Side-chain choices for a minibinder against AseR

The HTH-type transcriptional repressor AseR, from Bacillaceae, presents a site where hydrophobic side chains lie among lysines, an arginine and stretches of loop. A binder has to cover the oily parts without stripping water from polar groups and leaving them unpaired.

Target sequence: MKLDKPIWDLERASVVFKLLADRTRLTIMKILEYQECCVCELVEIFQVSQPSISQHLRKLRDAGLVQEEKRGQWTYYALNEESNDFPMVQTILKQLPDQGTKLKAVQQKGDLHCSS

Starting binder, 67 residues: PSPAEREVRELERALLEAAERADSEELRELTQAVIRSVFGSDAPLTDDEKADMAIIFLRAIYEMFVA

In silico complex, binder last:
Amino acid sequence: MKLDKPIWDLERASVVFKLLADRTRLTIMKILEYQECCVCELVEIFQVSQPSISQHLRKLRDAGLVQEEKRGQWTYYALNEESNDFPMVQTILKQLPDQGTKLKAVQQKGDLHCSS
Amino acid sequence: PSPAEREVRELERALLEAAERADSEELRELTQAVIRSVFGSDAPLTDDEKADMAIIFLRAIYEMFVA
């Protein structure tokens, strides 16, 4: 029996499960697995207020699961691949259906102010 | 129970049996952590939503430790 698979820190795993036990945050993470994106794209996908999306992103960033990068006047979000939690996050996201078509659809409309 | 709730219990049972076979307290504790974190959440989730999320997390644990 092989027991040298990645060891999930129980405390960190509990934080991740609690944080991702939210449909919006889980879906955001799956979208970011496909491509980094900005807040306005997520607002268009979810059809909710920008403060609501920003709050979700803040929780994910504060937990270390996503990172933000300013590019000109826009802020982009991506999965934090340098996190010790990243292998666990990847395994969780693997269980979800692809969400990349939602982002493609929003980008193809051409009426967003964010670059993509 | 709903089909999703039955799947949660089946996955939980399979993981706990695997933990016993491997003498793995880590696997047992992770399995239990999913149940506590999802079903103990104050988030406004329906029972079916909680079950769906638990299934996702339990499948991830299964893939990592069993498959």

All structures here are computer predictions, and each outcome is calculated from the modelled interface rather than measured. Every mutant is made from the baseline, the best design so far, and compared with it. At the start, the binder meets the target with its second and third helices.

What happens with E29D/L45F, which shortens an acid in binder helix 2 and puts a ring in the following loop?

Result: The pair is predicted to destabilize the complex greatly, and the baseline stays. D29 rests against target L10, as the glutamate does. F45 reaches target D22, whereas the leucine has no consistent partner. A hydrophobic ring may be a poor neighbour for that carboxylate, but the effects of the two mutations cannot be separated.

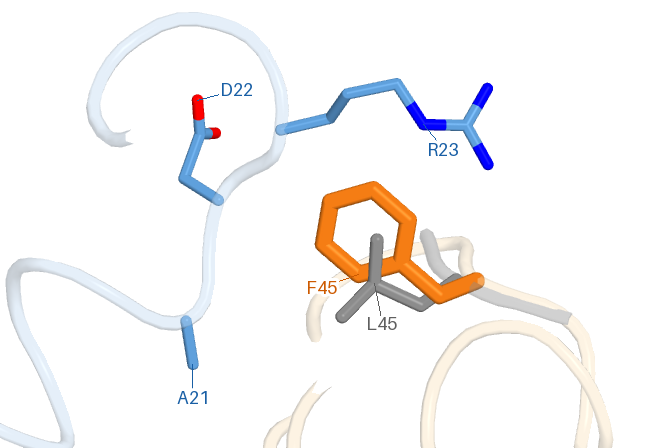
L45F, with the old side chain in gray, the new one in orange and target A21, D22 and R23 in blue. These views use one predicted model apiece and draw its polar contacts as dashes; a bond that most other predictions lack is treated as absent in the text.

How does F57W, a larger aromatic group in helix 3, fare?

Result: It scores far below the baseline and is dropped. F57 sits among target F17, L20, A21 and I92, all nonpolar. The tryptophan mutant cannot be placed reliably on the target, so its contacts are unknown. The indole may simply be too large for this space.

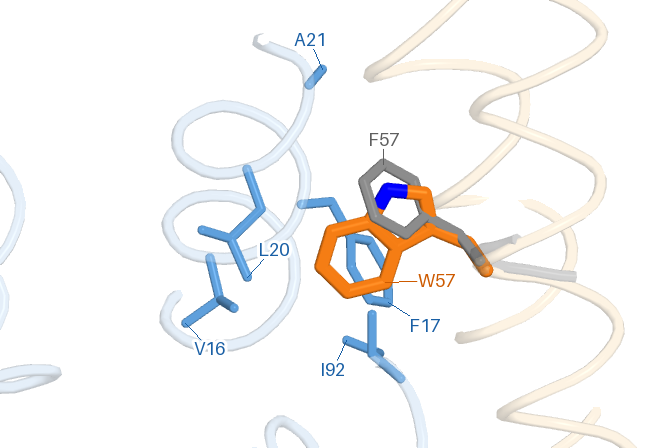
F57W beside target V16, F17, L20, A21 and I92.

What about A33L/I56V, which adds bulk to helix 2 and trims helix 3?

Result: The calculation favors this mutant, and it becomes the baseline. A33 makes no sustained contact, but leucine reaches target S14 and K18. V56 keeps the isoleucine's partners, target Q95 and L96. The added packing at position 33 is a plausible source of the gain, though neither mutation is tested alone.

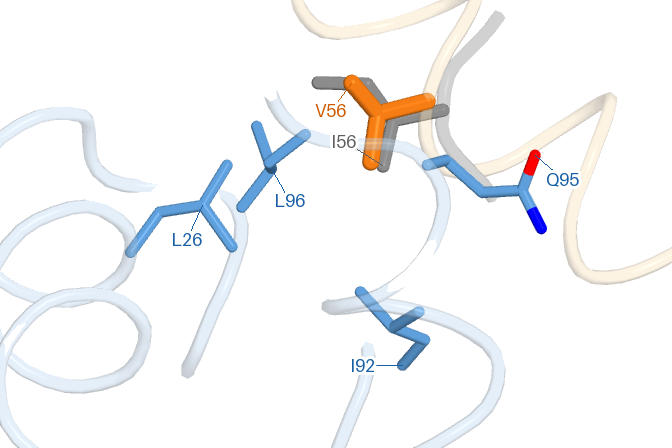
I56V with target L26, I92, Q95 and L96.

What does F65Y do by adding a hydroxyl near the end of helix 3?

Result: It is predicted to improve binding and is carried forward. Phenylalanine lies against target W8. Tyrosine extends that contact to target K5, P6 and I7, and hydrogen-bonds to W8 and to the backbone of P6 and W8. Loops often leave backbone groups available, so a ring with a polar tip probably suits this one. Elsewhere, binder E26, L27 and L30 gain target I7, while some packing is lost, including that of binder I61 on target F17.

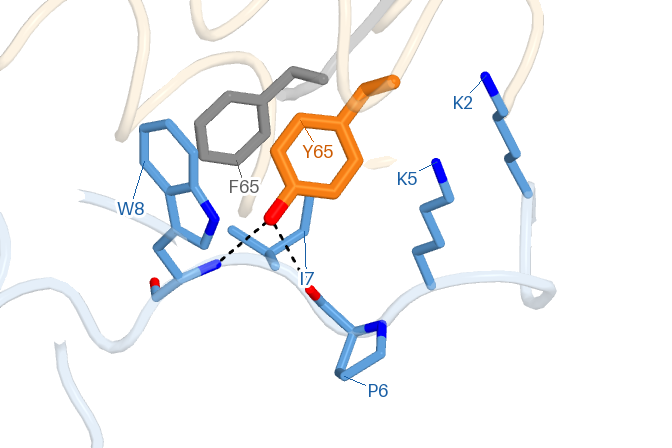
F65Y alongside target K2, K5, P6, I7 and W8.

How does the complex respond to F57L/M64R, which removes a ring from helix 3 and adds a positive charge?

Result: The pair is predicted to be tolerated, scoring about level with the baseline, which stays. L57 keeps target F17 and I92 but gives up L20 and A21. R64 touches target K5 and W8 as methionine does, while placing its charge near the like charge of K5. Binder I61 also loses target W8. These contacts do not explain why no net cost appears.

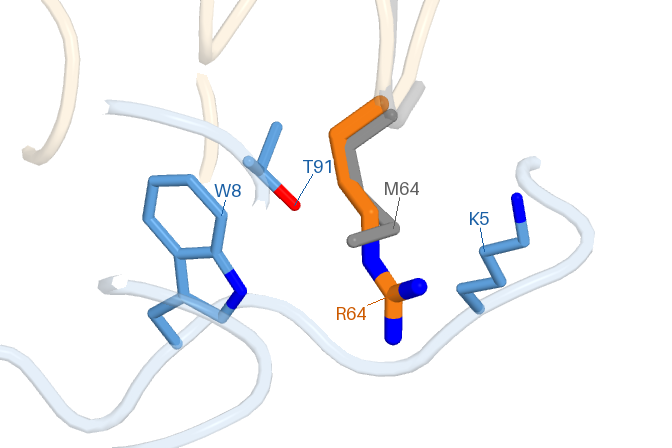
M64R near target K5, W8 and T91.

What follows from E26F/V34A/M64Y, with a new ring on each contacting helix and a smaller side chain at position 34?

Result: Together they are predicted to stabilize the complex, and all three enter the baseline. Where E26 touches only target I7, F26 lies against M1, I7, W8 and L10, a hydrophobic group that should suit a ring better than an acid. A34 still meets target F17. Y64 keeps target K5 and exchanges W8 for P87 and M88.

The surroundings adjust too. Binder S41 gains a hydrogen bond to the backbone of target A21, and binder I61 and E63 pick up target F17 and T91, respectively, while helix 2 sheds some other contacts with target I7 and L10. The credit belongs to the combination.

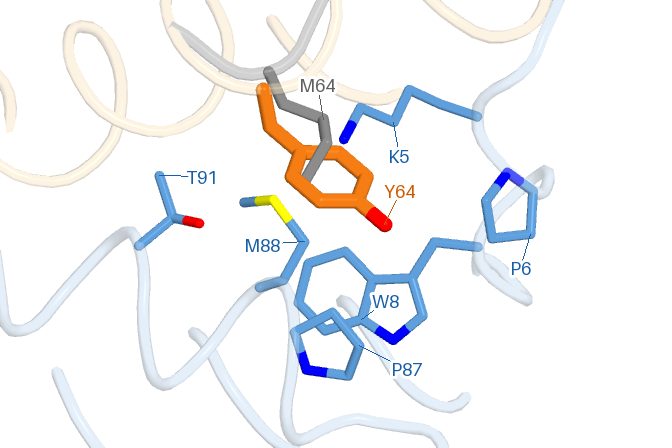
M64Y among target K5, W8, P87, M88 and T91.

What is the effect of F57R, which replaces the ring with a long, charged side chain?

Result: The calculation strongly disfavors it, so F57 stays. Arginine hydrogen-bonds to the backbone of target F17 and L20, but of the ring's packing partners it retains only F17. The bond from binder S41 and the contact of binder I61 with target F17 disappear. The new hydrogen bonds probably cannot repay the cost of putting a charge in nonpolar surroundings.

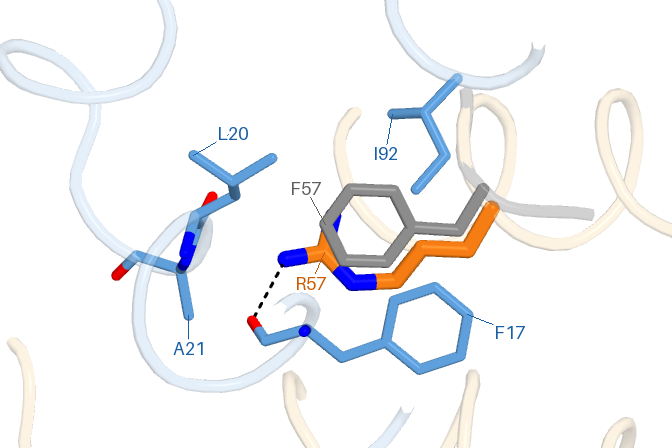
F57R with target F17, L20, A21 and I92.

And S24I, which makes the loop before helix 2 more hydrophobic?

Result: This mutation is predicted to impair binding and is not kept. Serine touches target M1, and isoleucine touches both M1 and L3, so the contacts offer no explanation. One possibility is that a branched side chain fits the binder's loop conformation less well.

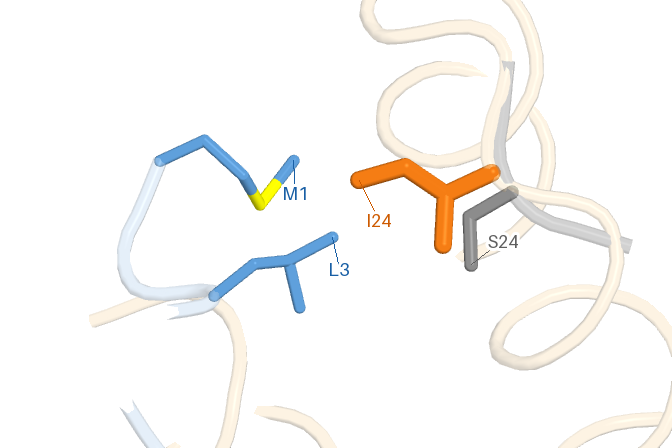
S24I next to target M1 and L3.

Where does A34V/M53I/Y64E land, with two branched side chains and an acid in place of a ring?

Result: Far below the baseline in the calculation, and it is set aside. V34 still meets target F17, and I53 keeps methionine's partners, target A21 and D22. E64, however, loses the tyrosine's packing against target K5, P87 and M88 and only grazes the surface. Binder D52 gains a salt bridge to target R23, but binder S41, I61 and E63 give up their contacts with target A21, F17 and T91, respectively. Position 64 is a reasonable suspect, though it is not isolated.

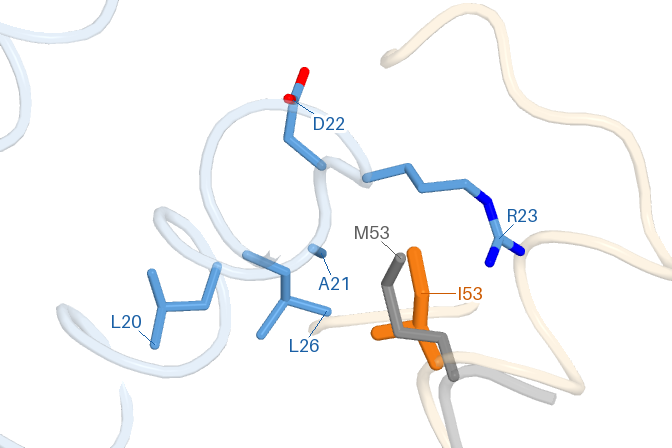
M53I beside target L20, A21, D22, R23 and L26.

What comes of V38I/Y65F, which adds a carbon in helix 2 and removes a hydroxyl in helix 3?

Result: The pair is predicted to be damaging, and the baseline holds. Either residue at position 38 only brushes target A21. F65 keeps a backbone-to-backbone hydrogen bond with target K2, which needs no particular side chain, but loses the packing on K5 and the bonds to the backbone of P6 and W8. This agrees with the earlier single mutation F65Y in suggesting that the hydroxyl matters.

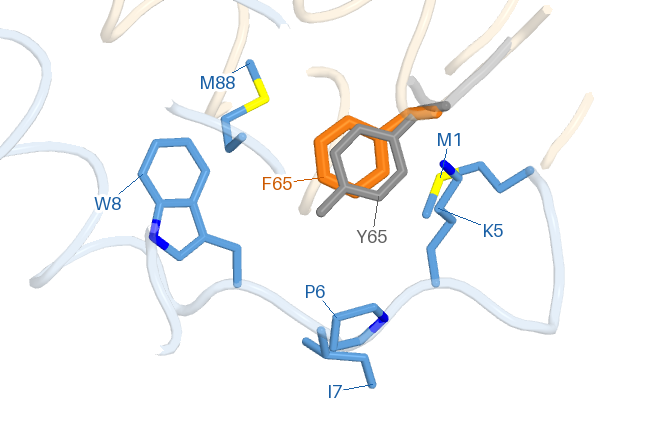
Y65F with target K5, P6, I7 and W8.

How does Y64E behave with a serine-to-threonine change in helix 2, as S37T/Y64E?

Result: The mutant scores below the baseline and is dropped. The binder sits differently on the target in this model. Position 37 moves from target F17 to W8, T91 and I92, while position 64 leaves target K5, P87 and M88 for K18. These partners reflect a shift of the whole binder, so they say little about how either mutation fits the original site.

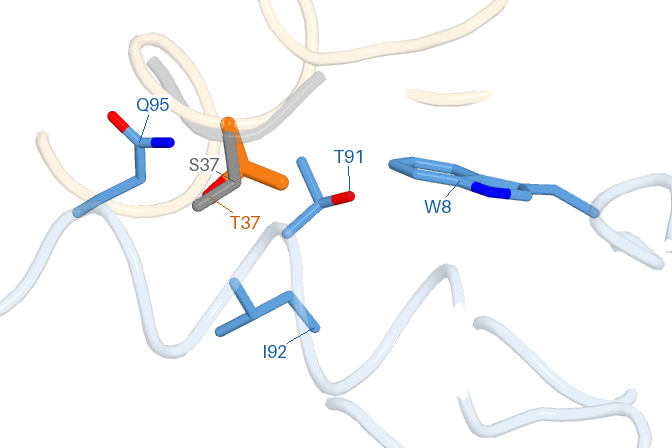
S37T, with the old binder laid onto the new pose, near target W8, T91, I92 and Q95.

What does F57V, a small branched hydrophobe in place of the ring, do?

Result: It is predicted to destabilize the complex, and F57 remains. Valine touches target F17 but no longer L20, A21 or I92. Helix 2 gains contacts, including a hydrogen bond from binder S37 to target S14, while helix 3 loses some packing on target T91 and Q95. Valine appears too short to span the patch, whereas leucine in the earlier double mutant still reaches I92.

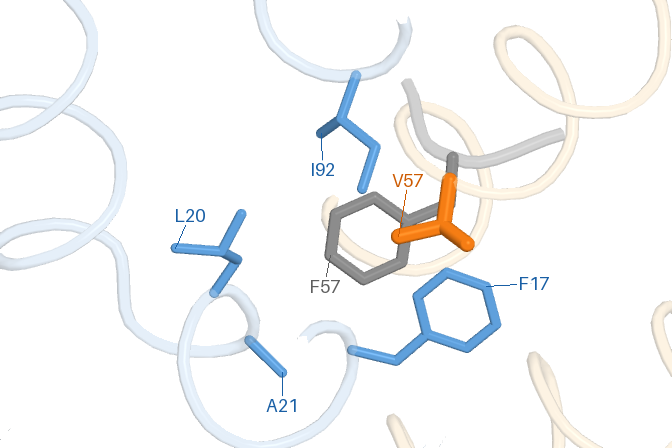
F57V facing target F17, L20, A21 and I92.

What happens when E63Y trades an acid in helix 3 for an aromatic ring?

Result: The calculation disfavors the trade, leaving the baseline unchanged. E63 lies against target T91 and K94, forms a salt bridge with K94 and hydrogen-bonds to Q95, while its backbone bonds to target K2. Tyrosine merely skims Q95, and neighbouring binder Y64 loses target P87 and M88. This polar part of the site seems to need the carboxylate.

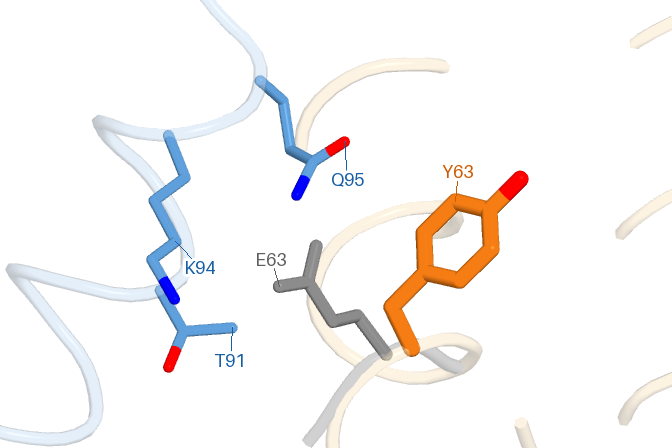
E63Y with target T91, K94 and Q95.

How does L30F/S41T fare, enlarging one side chain in helix 2 and another in the loop after it?

Result: It is predicted to impair binding and is not adopted. F30 keeps leucine's partners, target W8, L10 and F17, and adds A13 and M88. T41 preserves the hydrogen bond to the backbone of target A21. However, binder I61 loses target F17, and binder Y65 loses its bond to the backbone of target W8. The ring may gain its contacts at its neighbours' expense, although a cost from threonine cannot be excluded.

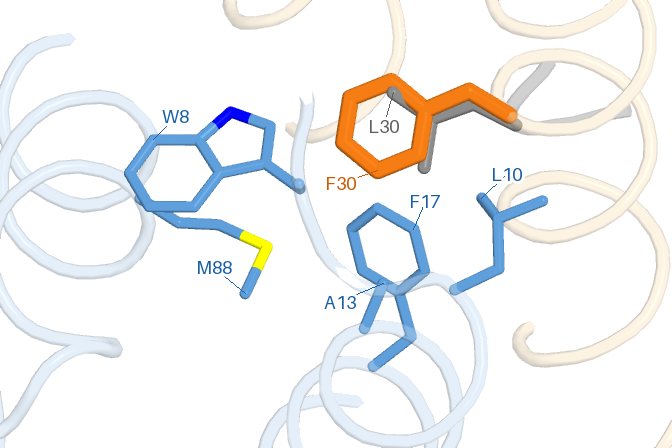
L30F among target W8, L10, A13, F17 and M88.

What about V56H/F57W/Y65V, which redistributes bulk along helix 3?

Result: This combination is predicted to be highly damaging, and the baseline stands. No dependable arrangement of the complex emerges, so new contacts cannot be described. The mutations alter the residues that meet target Q95 and L96, the patch around F17, and the loop around P6. F57W alone also scores very poorly and may be enough to account for this.

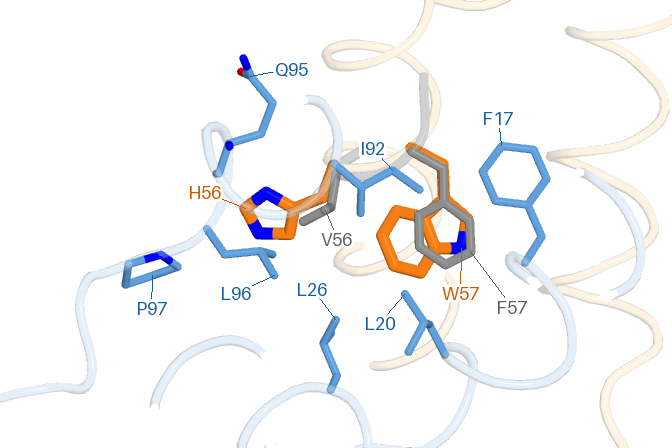
F57W and V56H with target F17, L20, I92, Q95 and L96.

What is the effect of A22L/L30F/L45F, with larger hydrophobes in helix 1, helix 2 and a loop?

Result: The mutant scores below the baseline and is not retained. Alanine rests against target M1, whereas L22 makes only glancing contact with M1, K2 and L3. F30 again adds target A13 and M88, and F45 meets target D22 where leucine only brushes A21. Binder S41 loses its hydrogen bond. The extra bulk may disturb the existing fit, but no single mutation can be blamed.

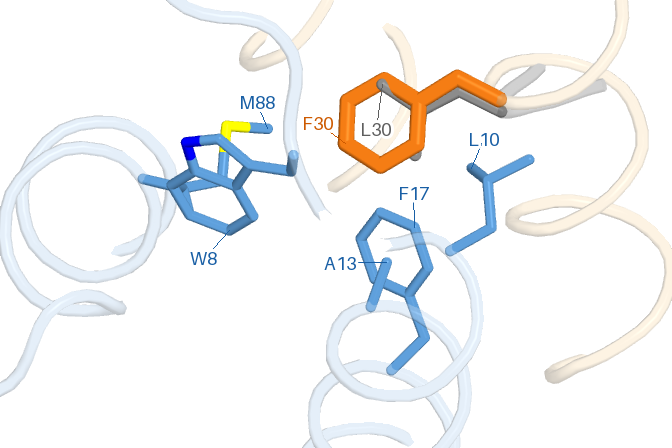
L30F in the triple mutant, with target W8, L10, A13, F17 and M88.

The best design overall carries E26F/A33L/V34A/I56V/M64Y/F65Y. It scores far above the start, and its interface is predicted with confidence.

Final sequence: PSPAEREVRELERALLEAAERADSEFLRELTQLAIRSVFGSDAPLTDDEKADMAIVFLRAIYEYYVA

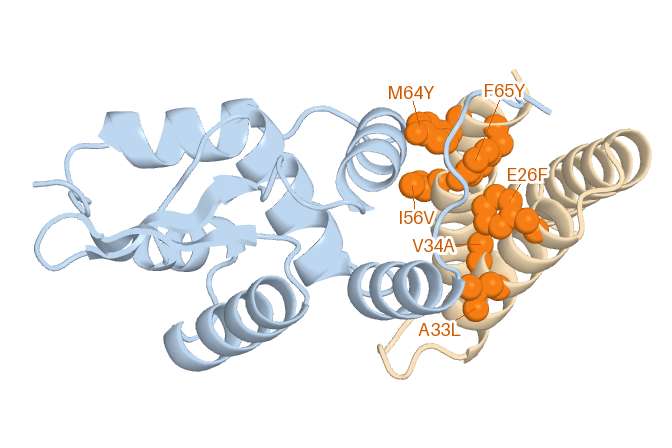
The final complex, with the target in pale blue, the binder in pale orange and side chains that differ from the start as orange spheres.

The predictions favor a binder with a well-fitted hydrophobic centre and specific polar partners around it. Single mutations give the clearest evidence: binder F57 spans target F17, L20, A21 and I92, binder Y65 offers a ring and a hydroxyl to the target's N-terminal loop, and binder E63 pairs with target K94 and Q95. Combined mutations support an aromatic ring at binder position 26 against target M1, I7, W8 and L10, leucine at 33 along the target helix bearing S14 and F17, and tyrosine at 64 against target P87 and M88. The smaller A34 and V56 accompany these gains.

The calculations disfavor tryptophan, arginine and valine at binder position 57, although leucine is tolerated alongside M64R. They also disfavor tyrosine at 63, isoleucine at 24, and every tested combination containing glutamate at 64 or phenylalanine at 30 or 45. Added bulk is therefore no guarantee of better predicted binding, even when it touches more of the target.